The binder covered a patch of short helical stretches and loops on a PTS sugar transporter from Nocardiopsaceae, whose sequence here may be a single domain. Alanines and glycines made up much of this surface, leaving backbone accessible, alongside leucines, a tyrosine and some aspartates.

Target sequence: MADKAAAIVAGLGGAGNIEDIEACITRLRTEVYDPGLVDEKALRAAGAHGVLVSGAVVQVVVGPEADTLTDDIHDLLD

The binder was an antibody Fv with a heavy chain (HC) and a light chain (LC).

Starting sequences: VH: QVQLVQSGAEVKKPGASVKVSCKASGYIFTIWWFHWVRQAPGQGLEWMGYIEPYDGRTKYNEKFRGKATMTSDTSASTAYMELSSLRSDDTAVYYCARLGRSHLILGYWGQGTTVTVSS VL: DIVMTQSPSTLSASVGDRVTITCKASQDIGKRLAWYQQKPGKAPKLLISDADSLQSGVPSRFSGSGSGTEFTLTISSLQPDDFATYFCQQAKSLPVTFGQGTKLEIK

Predicted complex (target, then binder):
């Protein structure tokens, strides 16, 4: 399933919570509207190795497929 | 195009329950949260809560806790809201809505479902 | 809860008039404000997001301004199609809340 991308979007608080998302090597670097909606357990269940939250910036460590996942997420958001 | 199509009008007696449906199309159902808003006759708009259809998590306005139960069916791309123990002051139009591009701003609305509670 | 207060509650105006509707928030909401138009028997329609961002397909005679606690919706030259009720909505925090509405009646 584009299921990993959809699961990551859900863990970030849904499409409406994502202000911006880009890949950085092995991480998804996201800006969210409300970091309180971010569900770290859901992100780990979706395959994240780690989640770093600093204010509105949420970094999701996904490994070498970060670019592909970012493209998939942009497709889902469009 | 994004469309939210709600079930038809309902007339109920006090004490009954009603379940309103909202069928979504034109977007990926699971990644957009569903909101419900009510409008009593001649009154303004009240936010009732939301449901996250991916895993079913809900948030209710405290005013409606215990009155409303929100669920979804991903396979049918449909959100539901059940109102229990209906009273005459539950008479209203009930809207489902989805966010637009800005958080908590409701860009897309269903046509509304009128629920009338009378003895 | 953040209380949104609109003024006036009812406004009568003529075609061609410039009209202004005001919305006041009980606390600072930045620019997290939306304006909706609702015609009788219809769902609300989003006009303006984030205080001043005009939605696609909305006529340019509509504009919004403000930040913090005080916001305005302006219709620069009123048209017959603008007869409706207008609501503001804060998007700062849950529960989201709406102003009580302004009914715009055309003389």
């Amino acid at each position: 399933m584009a299921d990993k991308a959809a699961a990551i979007v859900a863990g970030l608080g849904g499409a409406g919570n994502i202000e911006d998302i880009e890949a950085c090597i092995t991480r998804l670097r996201t800006e969210v509207y409300d970091p309180g909606l971010v569900d770290e357990k859901a992100l780990r269940a979706a395959g994240a190795h780690g989640v770093l939250v600093s204010g509105a910036v949420v970094q999701v460590v996904v490994g070498p497929e970060a670019d592909t996942l970012t493209d998939d997420i942009h497709d889902l958001l469009d | 195009q994004v469309q939210l199509v709600q079930s038809g009008a309902e007339v109920k007696k006090p004490g009954a329950s009603v379940k309103v449906s909202c069928k979504a199309s034109g977007y990926i159902f699971t990644i957009w949260w569903f909101h419900w808003v009510r409008q009593a006759p001649g009154q303004g708009l009240e936010w009732m809560g939301y449901i996250e259809p991916y895993d079913g998590r809900t948030k209710y306005n405290e005013k409606f806790r215990g009155k409303a139960t929100m669920t979804s069916d991903t396979s049918a791309s449909t959100a539901y809201m059940e109102l229990s123990s209906l009273r005459s002051d539950d008479t209203a139009v009930y809207y489902c809505a989805r966010l637009g591009r800005s958080h908590l701003i409701l860009g897309y609305w269903g046509q509304g479902t009128t629920v009338t509670v009378s003895s | 809860d953040i209380v949104m207060t609109q003024s006036p509650s009812t406004l009568s105006a003529s075609v061609g008039d410039r009209v202004t509707i005001t919305c006041k928030a009980s606390q600072d909401i930045g620019k997290r404000l939306a304006w909706y138009q609702q015609k009788p028997g219809k769902a609300p329609k989003l006009l303006i997001s984030d205080a001043d961002s005009l939605q696609s397909g909305v006529p340019s005679r509509f504009s919004g301004s403000g930040s913090g606690t005080e916001f305005t919706l302006t219709i620069s030259s009123l048209q017959p199609d603008d007869f409706a009720t207008y609501f503001c909505q804060q998007a700062k925090s849950l529960p989201v809340t709406f102003g009580q509405g302004t009914k715009l009646e055309i003389k």

Numbering runs sequentially along each chain, not by an antibody scheme, and residues without an HC or LC label belong to the target. All structures and changes in binding were computed predictions, with nothing measured at the bench. Each candidate was compared with the parent, the best design up to that point, and its mutation was kept only if it improved on that design.

The first candidate changed HC histidine 103 to serine in CDR-H3. The histidine had hydrogen-bonded to the backbone of target Gly16 and rested against Tyr33. The modelled interaction got weaker. The variant could not be placed reliably on the target, so its contacts were unknown, but serine was probably too short to stand in for the ring.

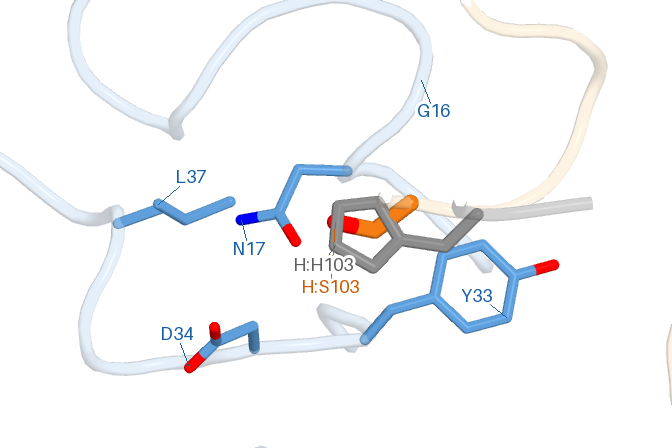
HC histidine 103 to serine near Gly16, Tyr33 and Leu37, with the old side chain gray, the new one orange and target residues blue. Here and below, any dashes link polar atoms that lie close in one sampled model; the discussion ignores those that don't recur across predictions.

In CDR-H2, the mutation of HC tyrosine 50 to leucine replaced a ring that only grazed Leu37. Predicted binding stayed about the same, and the parent was retained. Leucine made no consistent contact with the target, suggesting that the tyrosine's glancing touch had contributed little.

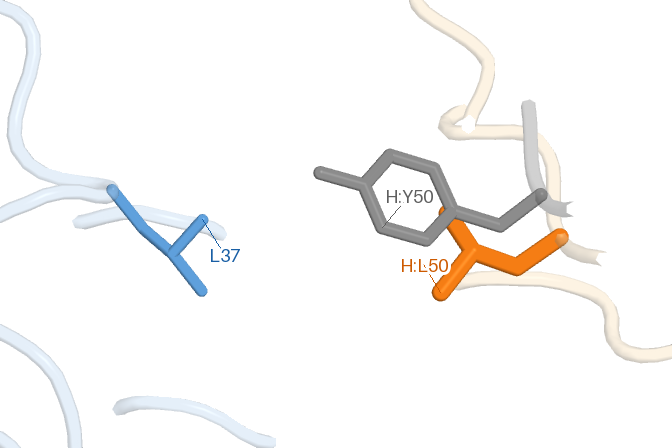
HC tyrosine 50 to leucine, beside target Leu37.

Next came HC isoleucine 31 to methionine in CDR-H1. The isoleucine sat among Ala6, Val9, Ala15 and Leu76, with its backbone hydrogen-bonded to that of Ala15. The modelled interaction was essentially as strong as before, so isoleucine stayed. Methionine kept the hydrogen bond but lost the packing against Ala15. Elsewhere, HC Trp32 and HC Arg98 reached Asp78 and LC Arg32 reached Tyr33, which may have offset the loss.

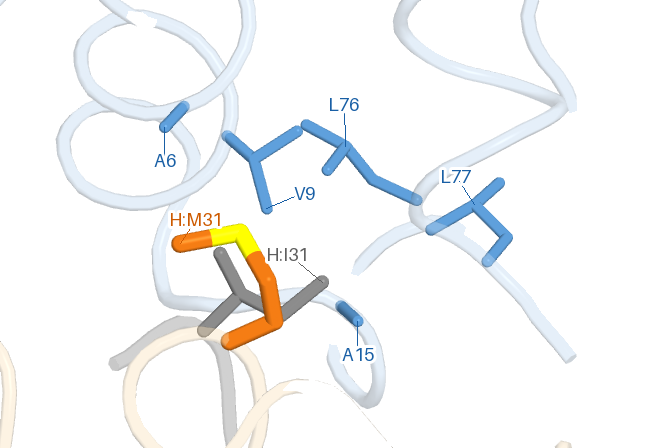
HC isoleucine 31 to methionine, among target Ala6, Val9, Ala15 and Leu76.

Changing HC isoleucine 31 to lysine put a positive charge on the residue facing that same nonpolar cluster. This was predicted to weaken binding. No dependable bound arrangement emerged, though a likely cause was the cost of stripping water from an amino group with no partner in the cluster.

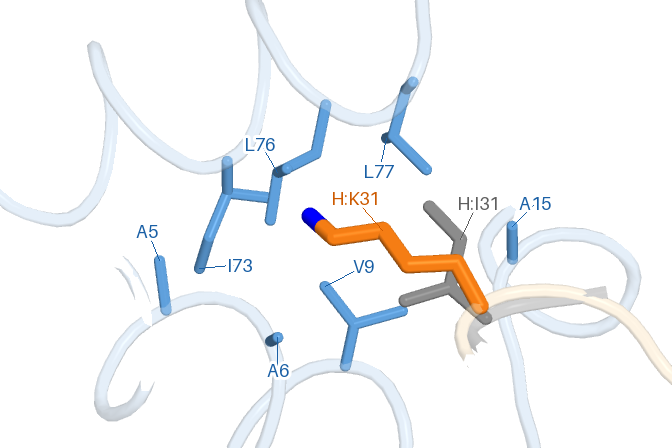
HC isoleucine 31 to lysine, overlaid on the parent's pose near target Ala6, Val9, Ala15 and Leu76.

The mutation of HC isoleucine 31 to glutamate offered a negative charge to Ala6, Val9, Ala15 and Leu76. The modelled interaction again got weaker, and the binder's placement was uncertain. Since both signs of charge fared poorly, the site appeared to prefer a nonpolar side chain.

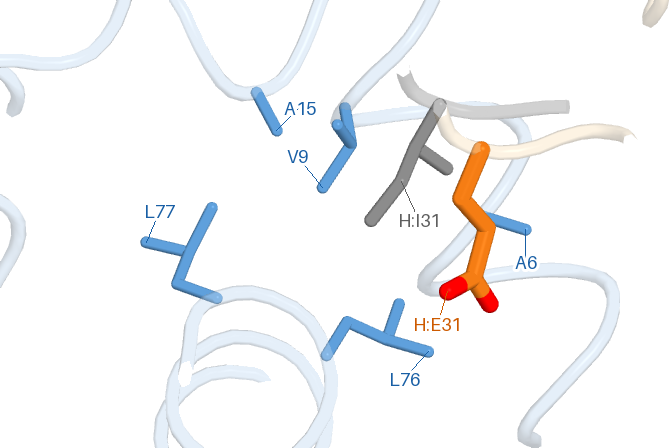
HC isoleucine 31 to glutamate, with target Ala6, Val9, Ala15 and Leu76.

Another candidate changed HC tyrosine 54 to isoleucine in CDR-H2, where the ring lay across the helical Ala7 and Ala10. Predicted binding hardly moved, and tyrosine was kept. Isoleucine found no lasting contact, and HC Trp33 lost its touch on Gly14. The contacts did not explain why these losses were tolerated.

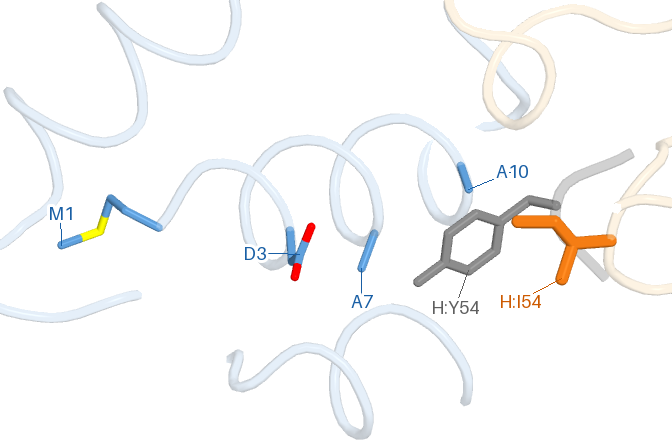
HC tyrosine 54 to isoleucine, near target Asp3, Ala7 and Ala10.

Mutating HC isoleucine 31 to valine removed one carbon from the side chain lodged among Ala6, Val9, Ala15 and Leu76. The modelled interaction got stronger, and this candidate became the parent. Valine preserved all that packing and the backbone bond to Ala15. The neighbouring HC Trp32 gained a hydrogen bond to the Leu76 backbone and contact with Leu77 and Asp78. Perhaps the smaller branched residue let the loop settle more snugly.

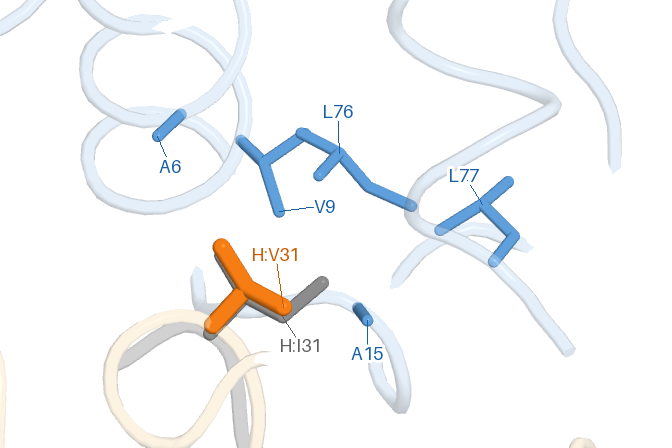
HC isoleucine 31 to valine, among target Ala6, Val9, Ala15, Leu76 and Leu77.

In CDR-H3, HC leucine 99 to glutamate put an acid in place of a nonpolar residue that leaned on Gly16. The mutation was predicted to strengthen binding greatly and was carried forward. Glutamate itself only brushed Gly16. However, HC Ser102 now met Tyr33 and HC His103 met Leu37, while HC Trp32, HC Arg98 and HC Arg101 let go of Asp78. A repositioned loop was a plausible cause, as the glutamate's own contact could not account for so large a gain.

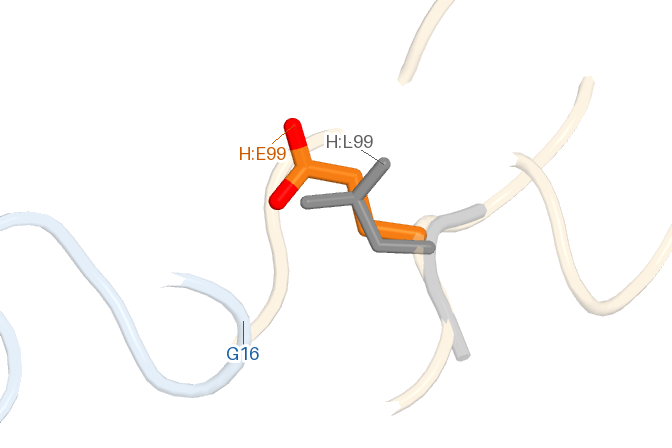
HC leucine 99 to glutamate, beside target Gly16.

Further along that loop, HC arginine 101 to leucine replaced a residue that lay against Leu77 and hydrogen-bonded to its backbone. The modelled interaction got much weaker. Leucine no longer engaged Leu77, and its backbone bonded to Tyr33 instead. The target's acidic C-terminal end probably suited a long, positively charged hydrogen-bond donor.

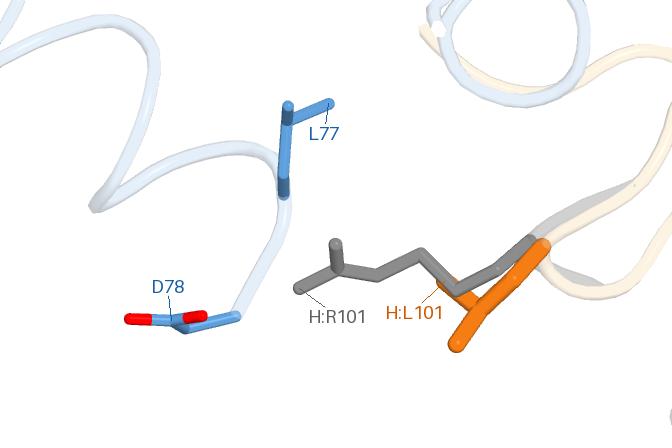
HC arginine 101 to leucine, near target Leu77 and Asp78.

With HC valine 31 to methionine, a longer side chain took the valine's place against Ala6, Val9, Ala15 and Leu76. Predicted binding weakened. Methionine again kept the backbone bond but not the packing with Ala15. In addition, HC Trp32 lost Gly16, HC Trp33 lost Gly14, HC Tyr54 lost Ala7, and HC Asp55 came close to the like-charged Asp39. Methionine had matched isoleucine yet fell short of valine, consistent with a preference for a compact residue.

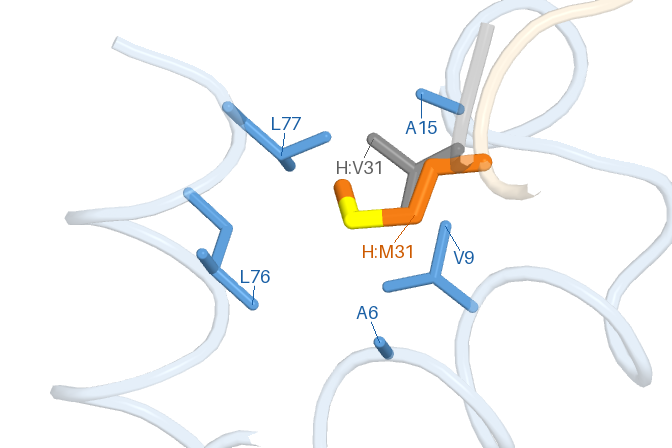
HC valine 31 to methionine, with target Ala6, Val9, Ala15 and Leu76.

The next mutation, HC serine 102 to leucine, enlarged a CDR-H3 residue in contact with Tyr33. It was predicted to weaken binding sharply. Leucine still touched Tyr33, but LC Arg32 no longer did, although HC Arg98 regained its salt bridge to Asp78. The added bulk may have crowded the light chain away from the tyrosine.

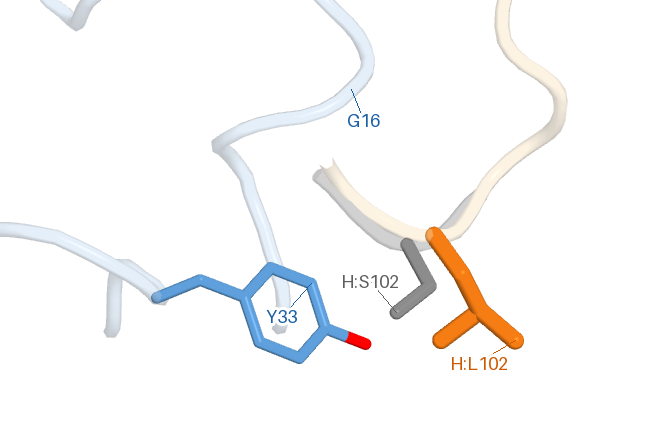
HC serine 102 to leucine, near target Gly16 and Tyr33.

In CDR-H1, HC isoleucine 28 to threonine made a residue resting on Leu76 smaller and more polar. A stronger modelled interaction made this the new parent. Threonine kept the Leu76 contact, and HC Arg98 formed its salt bridge to Asp78. That bridge had also appeared in unimproved candidates, so it was a doubtful explanation alone. A hydroxyl may simply have suited the edge of the interface.

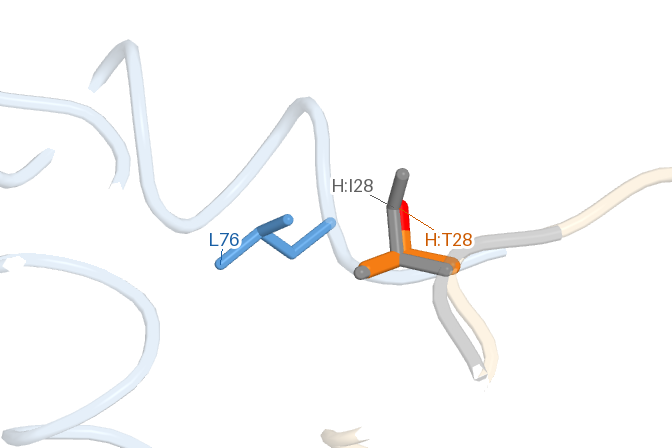
HC isoleucine 28 to threonine, beside target Leu76.

On the light chain, LC arginine 32 to alanine shortened a CDR-L1 side chain that lay against Tyr33. The modelled interaction became far weaker. Alanine had no stable contact with the target, and HC Trp33 lost a hydrogen bond to the Gly13 backbone. Arginine's flat, charged group can pair well with an aromatic ring, and its departure from Tyr33 had also accompanied the large drop at HC position 102, suggesting that this contact mattered.

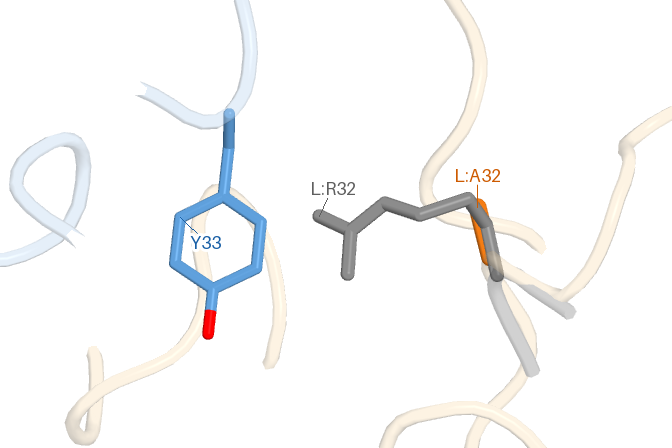
LC arginine 32 to alanine, beside target Tyr33.

Changing HC histidine 103 to arginine lengthened a residue that by then touched Tyr33 and Leu37 and shared a backbone hydrogen bond with Gly16. The mutation was predicted to weaken binding. Arginine kept those interactions and added packing against Gly16 and Asn17, while HC Arg98 lost its bridge to Asp78. With serine also disfavored, the size and shape of histidine seemed to count for more than extra contact.

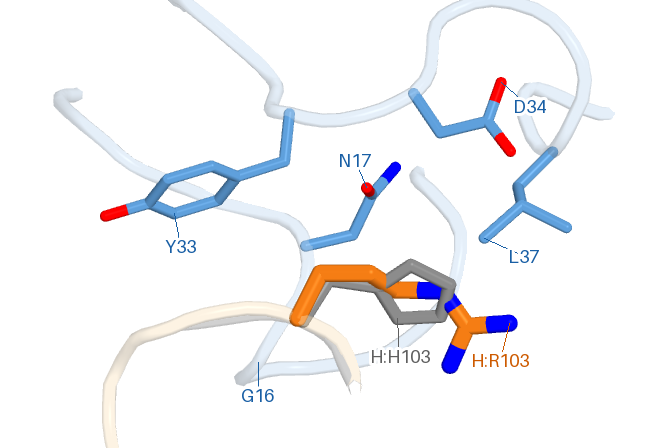
HC histidine 103 to arginine, near target Gly16, Asn17, Tyr33 and Leu37.

In CDR-H2, HC glutamate 52 to leucine replaced an acid that scarcely reached Ala10. The modelled interaction got stronger, and the mutation was kept. Leucine settled against Ala10 and Gly14, HC Arg57 hydrogen-bonded to the backbones of Ala10 and Leu37, and HC His103 reached Asn17. In exchange, HC Val31 lost Leu76, and HC Trp33 lost packing against Gly13 and Gly14. The uncharged alanine and glycine surface probably accepted a hydrocarbon more readily than a carboxylate.

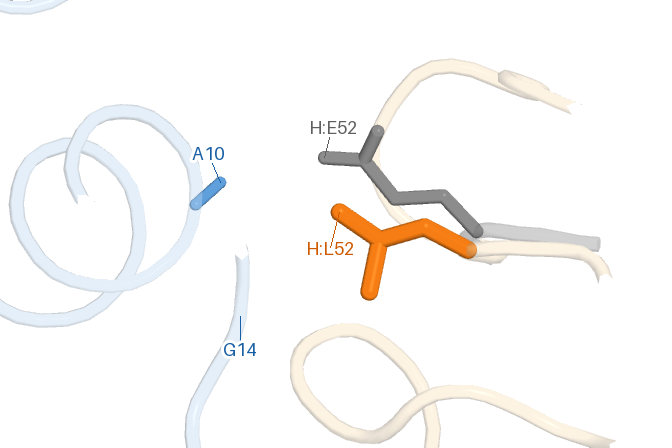
HC glutamate 52 to leucine, near target Ala10 and Gly14.

That candidate was the best overall, with a confidently modelled interface and far stronger predicted binding than the start. It carried four HC mutations: isoleucine 28 to threonine, isoleucine 31 to valine, glutamate 52 to leucine and leucine 99 to glutamate.

Final sequences: VH: QVQLVQSGAEVKKPGASVKVSCKASGYTFTVWWFHWVRQAPGQGLEWMGYILPYDGRTKYNEKFRGKATMTSDTSASTAYMELSSLRSDDTAVYYCAREGRSHLILGYWGQGTTVTVSS VL: DIVMTQSPSTLSASVGDRVTITCKASQDIGKRLAWYQQKPGKAPKLLISDADSLQSGVPSRFSGSGSGTEFTLTISSLQPDDFATYFCQQAKSLPVTFGQGTKLEIK

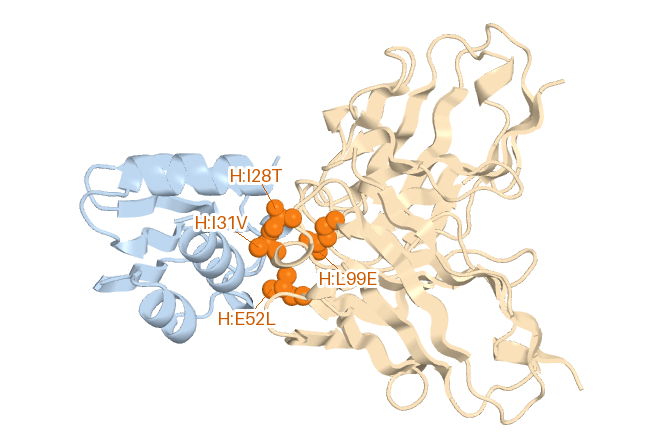
The final complex, with the target pale blue, the binder pale orange and side chains that differ from the start as orange spheres.

Taken together, the predictions favored modestly sized nonpolar side chains on the target's alanine-rich face: HC Val31 against Ala6 and Val9, and HC Leu52 against Ala10 and Gly14. Around Tyr33 they favored HC His103 and LC Arg32, with a small serine at HC position 102. At the C-terminal end they favored HC Thr28 on Leu76 and HC Arg101, which finished against Leu77 and salt-bridged to Asp78. Glutamate was strongly preferred to leucine at HC position 99 despite little direct contact. HC Trp32, HC Trp33 and HC Arg57 supplied hydrogen bonds to the target backbone but were never varied, while HC positions 50 and 54 each tolerated a substitution. The predictions argued against charge or a long side chain at HC position 31, bulk at HC position 102, serine or arginine at HC position 103, and the loss of either HC Arg101 or LC Arg32.